Side-chain requirements of a minibinder against a PadR-family regulator

A tyrosine on one of the target's helices lies in the midst of the binding site, with neighbouring glutamates to one side and strands rich in basic and aromatic residues to another. The target is a PadR-family transcriptional regulator from Gemmatimonadota, and its partner here is a helical minibinder of 64 residues. All structures and effects on binding are a prediction model's estimates, presumably reasonable but never measured.

The target sequence is: MDLLPGTLELLILRGLRWEPTHGAGVGAWIRLVTNGAFALEEGTLYPALQRLERRGWIESEWGTSDHGRKARFYHLTAAGRQALPRLVEQWEAYVGAVDRAIRYGNPKGLWARPPDRGPPGPERSRAG

The starting binder sequence is: SPMKEFLESLSEEELIDLIYFLASPIQEYYDRKEEGEETKISDEEKEIYGRMLNLALKVLAKKQ

The predicted pose of the binder on its target:
């Protein structure tokens, strides 16, 4: 499924909170912990890393993998470490609000179309 | 697909090493684009590396 706007950046920051990590490795971590729920391709991942770098929340440097390959490793800046808890709080508030709307019963008849005689036109459900 | 079958035949360690190999030219492509510089690989070559990287990551997820 597609990621909601801003959620990829949140996931990247969470994946970097322990140690400097290879860019594709952040994508691998996201796929692992989300059980592959998102279509996370390099064309989505690398621009998100660049956006976070431009914002100053992550930095990167060239290094060497365990097998001796040149690789780019990302880490959180102080600003990124400070931003992460606020983004998590915003996400939790967002999810809580959406969950309340999903579970809320029919709000009221003042906004509802009054019932007619006979079948209506479209078959779309108005009940949640 | 022969490429997917090949990747599935690799050990997890071999697949991770291949991912590092594929990712380096992709990273350099994005770095040079960001700086407004001429890229070392073409847009078409980056797309080939990108498709291989995406498939390798998908196969790795199944091994984990």
């Amino acid at each position: 499924m597609d990621l909601l706007p801003g959620t990829l950046e949140l996931l990247i920051l969470r994946g970097l909170r322990w140690e400097p990590t290879h860019g594709a490795g952040v994508g691998a971590w996201i796929r692992l912990v989300t059980n592959g729920a998102f279509a996370l391709e390099e064309g989505t991942l690398y621009p998100a890393l660049q956006r976070l770098e431009r914002r100053g929340w992550i930095e990167s440097e060239w290094g060497t993998s365990d097998h001796g390959r040149k690789a780019r490793f990302y880490h959180l800046t102080a600003a990124g470490r400070q931003a992460l808890p606020r983004l998590v709080e915003q996400w939790e508030a967002y999810v809580g609000a959406v969950d309340r709307a999903i579970r809320y019963g029919n709000p009221k008849g003042l906004w509802a179309r009054p019932p007619d005689r006979g079948p209506p036109g479209p078959e779309r459900s108005r009940a949640g | 697909s022969p490429m997917k079958e090949f990747l599935e035949s690799l050990s997890e360690e071999e697949l991770i090493d291949l991912i590092y190999f594929l990712a380096s030219p992709i990273q350099e492509y994005y770095d040079r684009k960001e700086e407004g510089e001429e890229t070392k690989i073409s847009d078409e070559e980056k797309e080939i590396y990108g498709r291989m990287l995406n498939l390798a990551l998908k196969v790795l997820a199944k091994k984990q």

That tyrosine, Y46, meets I26, Q27 and Y30 on the binder's second helix. The same helix runs along the target's H67, R69, K70 and R72, while the third helix faces its R31, E41 and E42. Each design is made from, and compared with, the best one so far, called the parent.

The first mutation, L53M, may render the binder far less potent at binding the target than its parent. The original leucine, on the third helix, only grazes the target's A24, E42 and Y46, and the methionine variant cannot be placed reliably on the target. Such light contacts do not explain so large a loss. Leucine is retained.

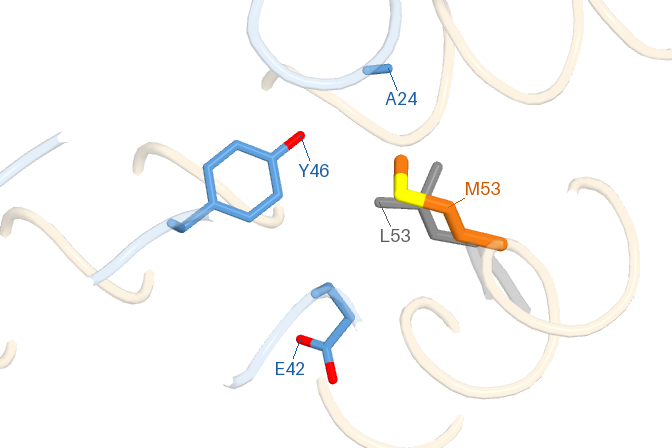
L53M beside the target's A24, E42 and Y46, with the old side chain in gray, the new one in orange and target residues in blue. In every panel, a dashed line is a polar contact in that particular model; the text follows the consensus of the predictions, so the two can differ.

The A23E variant shows greatly improved predicted binding. Alanine, on the second helix, scarcely reaches the target's H22, A24 and Y46. Glutamate rests against them, hydrogen bonding to the side chains of H22 and Y46 and to the backbone of G23 and A24. These last residues begin a target helix, where free backbone amides suit a carboxylate, which probably accounts for the gain. This design becomes the parent.

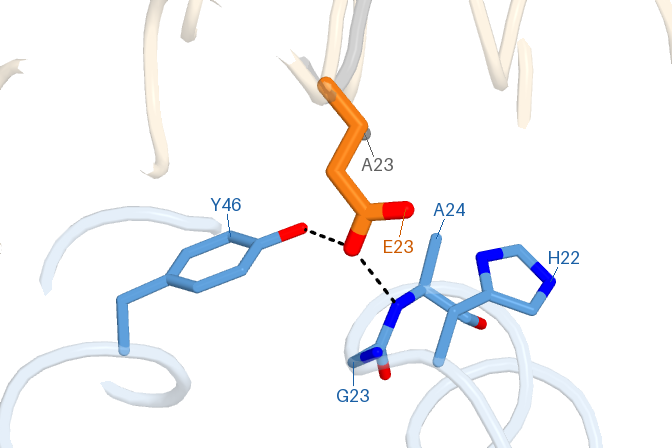
A23E with the target's H22, G23, A24 and Y46.

Applied together to the parent, F21D and Q27N are predicted to favor binding. The phenylalanine lies against the target's R69, whereas aspartate forms a salt bridge with it. Asparagine, though shorter than glutamine, preserves the packing with the target's W62 and R72 and the hydrogen bond to Y74. The new charge pair is a plausible cause, but neither mutation is tested alone. Both are carried forward in the new parent.

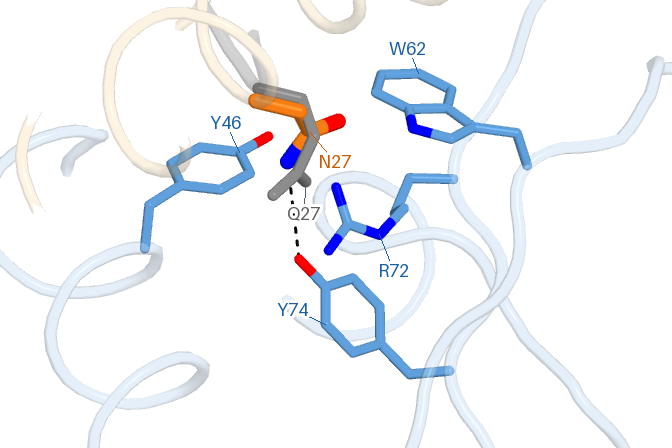
Q27N with the target's Y46, W62, R72 and Y74.

S24I with A61V may leave the binder about as potent as the parent. Both turn a glancing contact into nonpolar packing, I24 against the target's K70 and V61 against its A28, R31 and L32. Meanwhile the binder's Y20 loses its hydrogen bond to the target's H22, and packing around the target's H67 is rearranged. Gains and losses perhaps cancel, and neither mutation is kept.

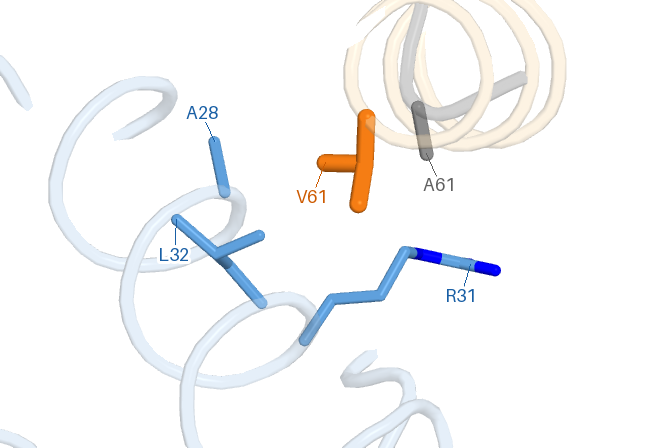
A61V with the target's A28, R31 and L32.

The I26F variant shows sharply reduced binding in the prediction. Phenylalanine touches the same target residues as isoleucine, E42 and Y46, but the binder's Y30 and K46 no longer pack against E42, and its N27 loses the hydrogen bond to the target's Y74. The ring may be too bulky to fit without displacing its neighbours, and isoleucine stays.

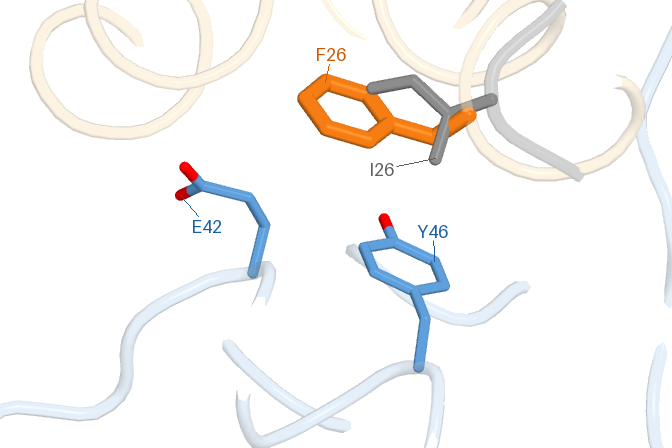
I26F with the target's E42 and Y46.

In combination, K46H and N54D strongly disfavor modelled binding. The binder's K46 forms a salt bridge with the target's E42, while the shorter, largely neutral histidine makes no lasting contact. At position 54, aspartate trades asparagine's hydrogen bond to the backbone of the target's E42 for bonds to the backbone of G43, T44 and L45. These do not rescue the design, although the pair alone cannot apportion the loss. Both are discarded.

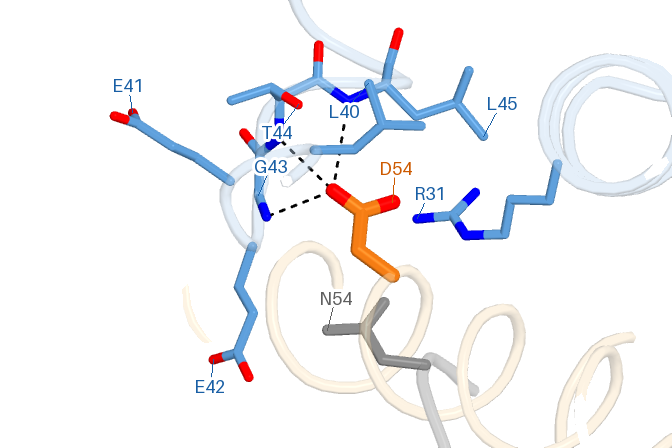
N54D with the target's R31 and the stretch from L40 to L45.

D21Q with Y30V may make the binder much less potent than the parent. No dependable complex emerges, so only the old contacts can be read. Glutamine lacks the charge that pairs D21 with the target's R69. Valine lacks the hydroxyl with which Y30 bonds to the target's E42, and the ring that spreads over Y46, P47 and Q50. Either loss could matter, and the parent stands.

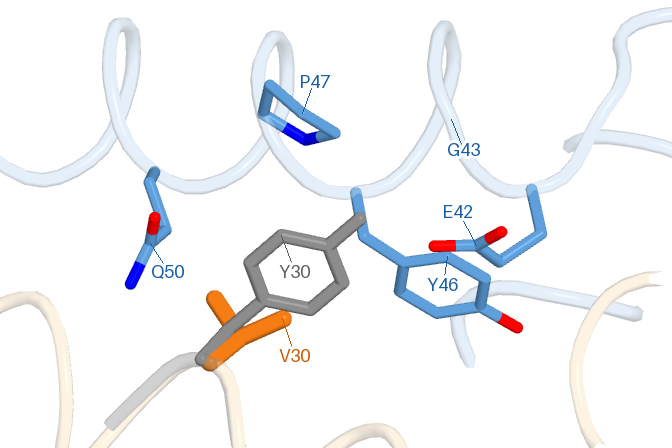
Y30V, laid onto the parent's pose, with the target's E42, G43, Y46, P47 and Q50.

The variant carrying N54D alone shows reduced predicted binding and is set aside. Here aspartate keeps asparagine's hydrogen bond to the backbone of the target's E42, but brings a negative charge close to E41, which probably repels it. The decline is milder than with K46H added, suggesting that removal of the lysine contributes there, although the aspartate sits differently in the two models.

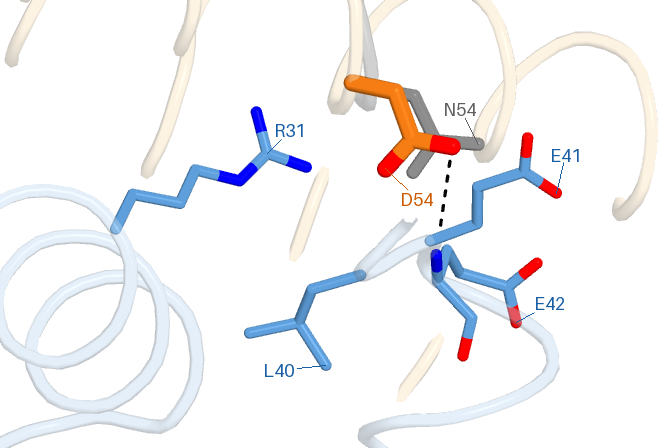
N54D with the target's R31, L40, E41 and E42.

Introduced into the parent, D21P and K58R are expected to disfavor binding heavily. Arginine settles against the target's R31, which the lysine only brushes, but proline gives up the salt bridge to the target's R69, and the binder's D17 also loses its packing there. Proline may additionally distort the second helix, while R58 sets like charges together. The effects are not separated, and neither mutation is retained.

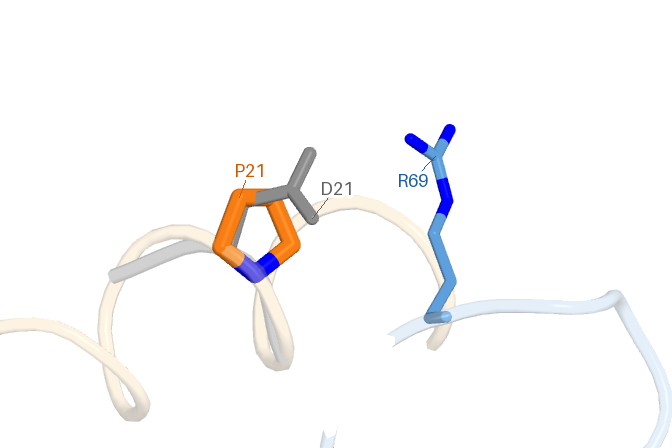
D21P with the target's R69.

A61V by itself may leave potency about equal to the parent's. Valine again reaches the target's A28, R31 and L32, where alanine hardly touches R31. However, the binder's I26 and Y30 lose their packing with the target's E42, and its Y20 no longer bonds to the target's H22. Added contact near the end of the third helix seems to bring no net benefit, so alanine remains.

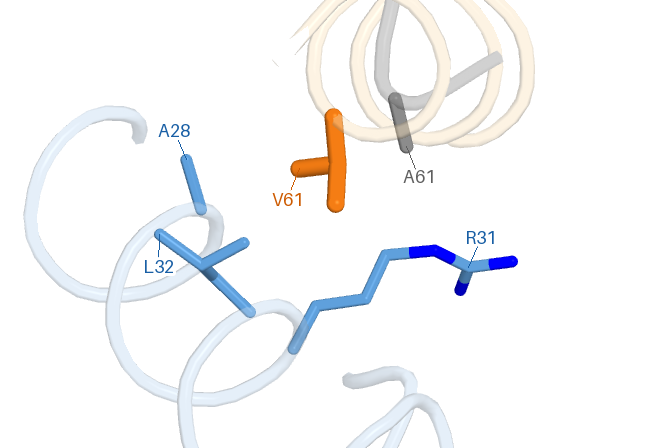
A61V beside the target's A28, R31 and L32.

The variant with Y20S and N27I shows weaker computed binding. Tyrosine lies across the target's H22, S65, R69 and A71 and hydrogen bonds to H22, whereas serine offers only a bond to the backbone of K70. Isoleucine at position 27 adds packing with the target's Y46 but cannot hydrogen bond to Y74. Lost aromatic surface, lost polar pairing or both may be responsible, and the design is dropped.

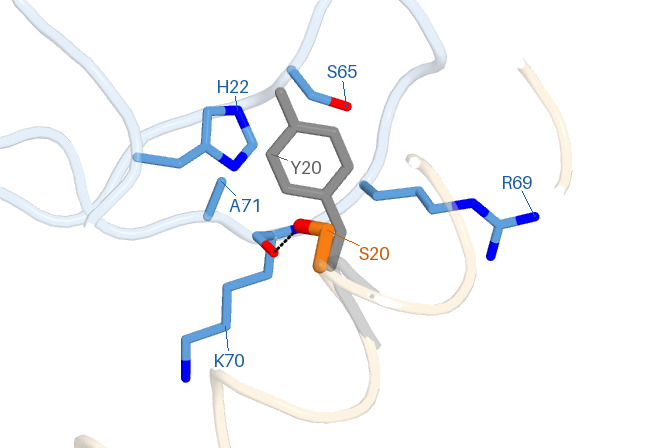
Y20S with the target's H22, S65, R69, K70 and A71.

K46M is predicted to disfavor binding by a wide margin. Methionine still lies against the target's E42 but cannot form lysine's salt bridge, and the binder's Y30 shifts its hydrogen bonding from the E42 side chain to the nearby target backbone. Since methionine resembles lysine in length, the positive charge is probably what matters, in keeping with the design containing K46H. Lysine is kept.

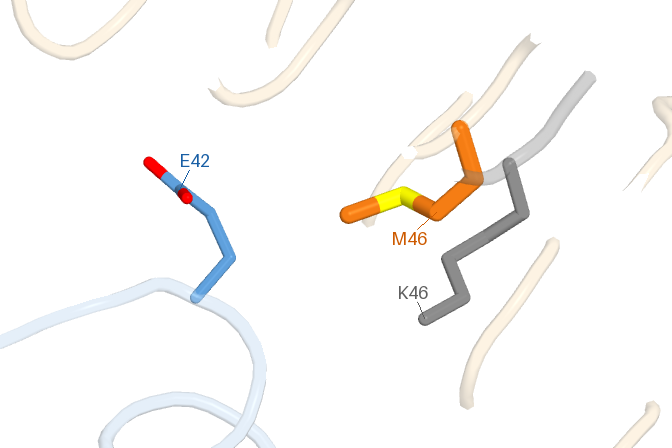
K46M with the target's E42.

E23I may render the binder far less potent than the parent. The variant has no trustworthy placement on the target. An isoleucine side chain cannot reproduce glutamate's hydrogen bonds to the target's H22 and Y46 or to the backbone of G23 and A24. Taken with the alanine result, this suggests that the site needs hydrogen bond acceptors more than added bulk. Glutamate stays.

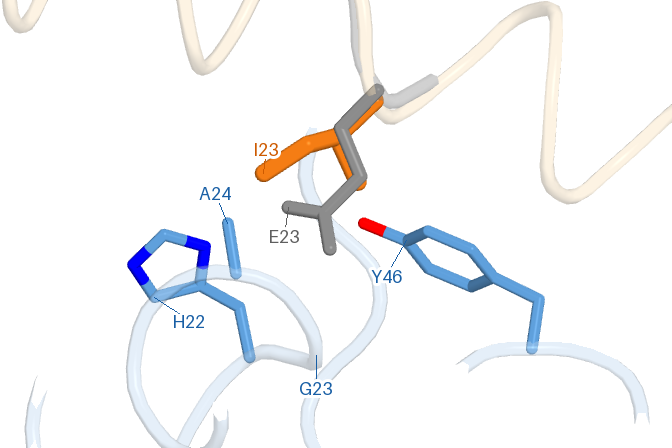
E23I, laid onto the parent's pose, with the target's H22, G23, A24 and Y46.

The L53Y variant shows much poorer predicted binding. In this parent, leucine rests against the target's Y46. Tyrosine extends the packing to A24 and E42 and hydrogen bonds to Y46 and the A24 backbone, yet the binder's I26, Y30 and K46 all lose their packing with the target's E42. As methionine also fares badly, the space may not tolerate a side chain longer than leucine, which is retained.

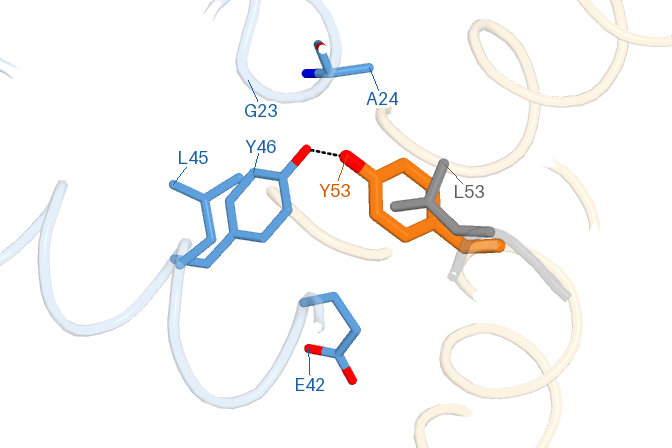
L53Y with the target's G23, A24, E42, L45 and Y46.

Applied to the parent, D31E is roughly neutral for modelled binding. Glutamate maintains aspartate's salt bridge with the target's R72 and adds a hydrogen bond to W62. Either acid appears to serve, with the extra bond perhaps offset by the cost of ordering a longer side chain. The parent keeps its aspartate.

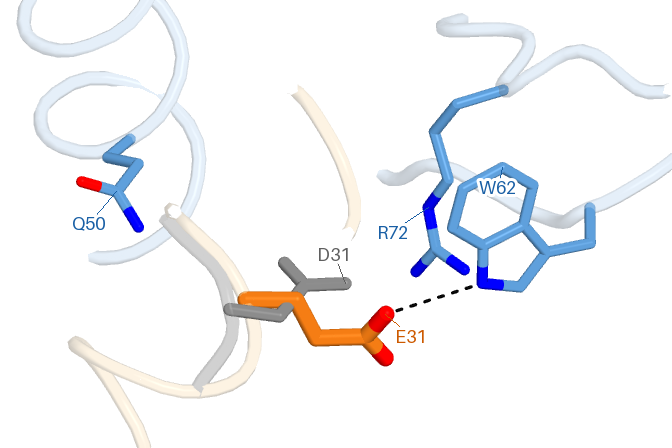
D31E with the target's Q50, W62 and R72.

A61T may yield a binder of much the same potency as the parent. Like valine, threonine extends beyond alanine to meet the target's A28, R31 and L32, while the binder's Y30 loses packing with the target's E42 and Q50. Small branched side chains seem to be tolerated here without advantage, and the mutation is not adopted.

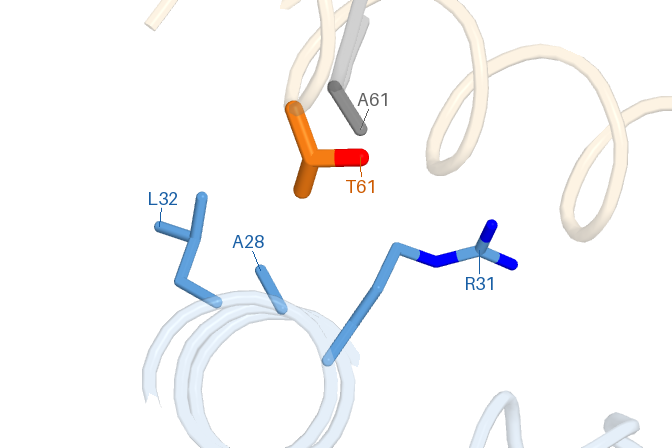
A61T with the target's A28, R31 and L32.

The variant combining D21E and A61E shows greatly reduced binding in the model. E21 preserves the salt bridge to the target's R69, and E61 gains one with its R31. Elsewhere, the binder's Y20 and N27 lose their hydrogen bonds to the target's H22 and Y74. The local contacts do not explain the decline, and neither mutation can be singled out. Both are rejected.

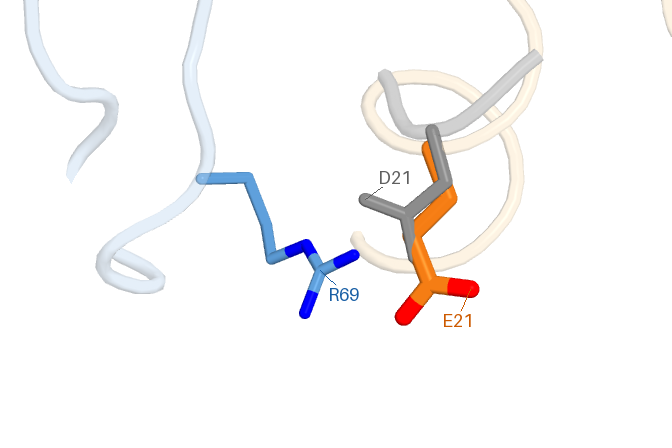
D21E with the target's R69.

Y30I is expected to disfavor binding strongly. Isoleucine still touches the target's Y46 and Q50, but lacks tyrosine's hydrogen bond to E42 and its contact with P47. Along the same binder helix, I26, N27 and E34 lose interactions with the target's Y46, Y74 and R54, respectively. The tyrosine probably helps to seat this helix, a reading consistent with the design containing Y30V, and it is kept.

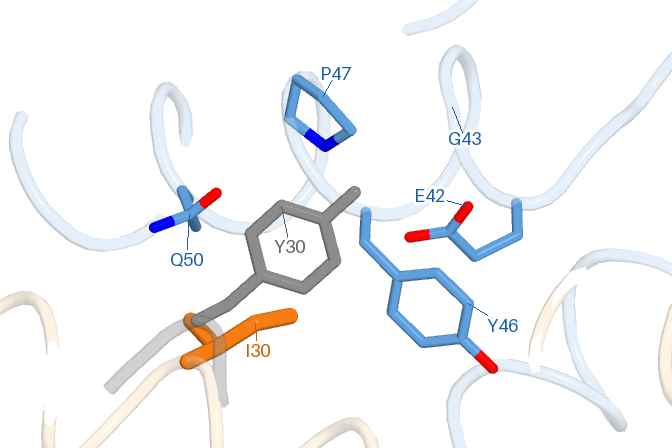
Y30I with the target's E42, G43, Y46, P47 and Q50.

The best design overall carries F21D, A23E and Q27N. It is predicted to bind far better than the starting binder, and its interface is modelled with confidence.

Its sequence is: SPMKEFLESLSEEELIDLIYDLESPINEYYDRKEEGEETKISDEEKEIYGRMLNLALKVLAKKQ

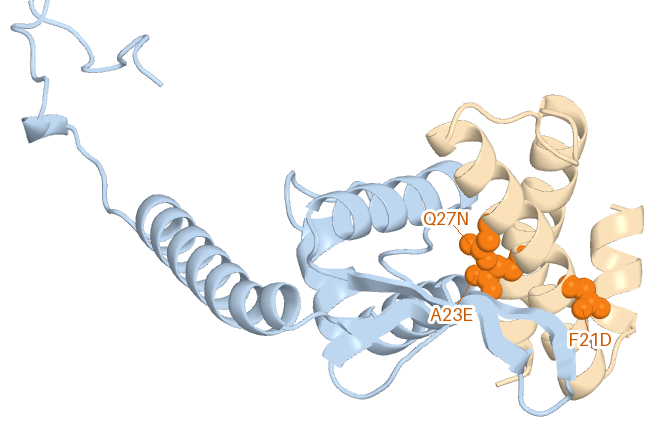
The final complex, with the target in pale blue, the binder in pale orange and side chains that differ from the start as orange spheres.

Against this target, the predictions most clearly favor glutamate at binder position 23, where it reaches the target's H22, Y46 and the backbone at the start of a helix. They also favor tyrosine at 30 and a positively charged lysine at 46, both engaging the target's E42, with compact aliphatic residues, isoleucine at 26 and leucine at 53, against the target's Y46. Neutral asparagine is preferred to aspartate at 54, and either acid at 31 can pair with the target's R72. Tyrosine at 20, aspartate at 21 and asparagine at 27 belong to the favored arrangement, although the evidence for each comes only from paired mutations. Position 61 accepts alanine, valine or threonine.

The predictions argue against a nonpolar residue at 23, larger side chains at 26 or 53, a small branched residue at 30, loss of the charge at 46 and an acid beside the target's E41. Proline within the second helix is also suspect. A side chain that gains contacts of its own is not thereby expected to improve binding, particularly if it loosens the binder's hold around the target's E42 and Y46.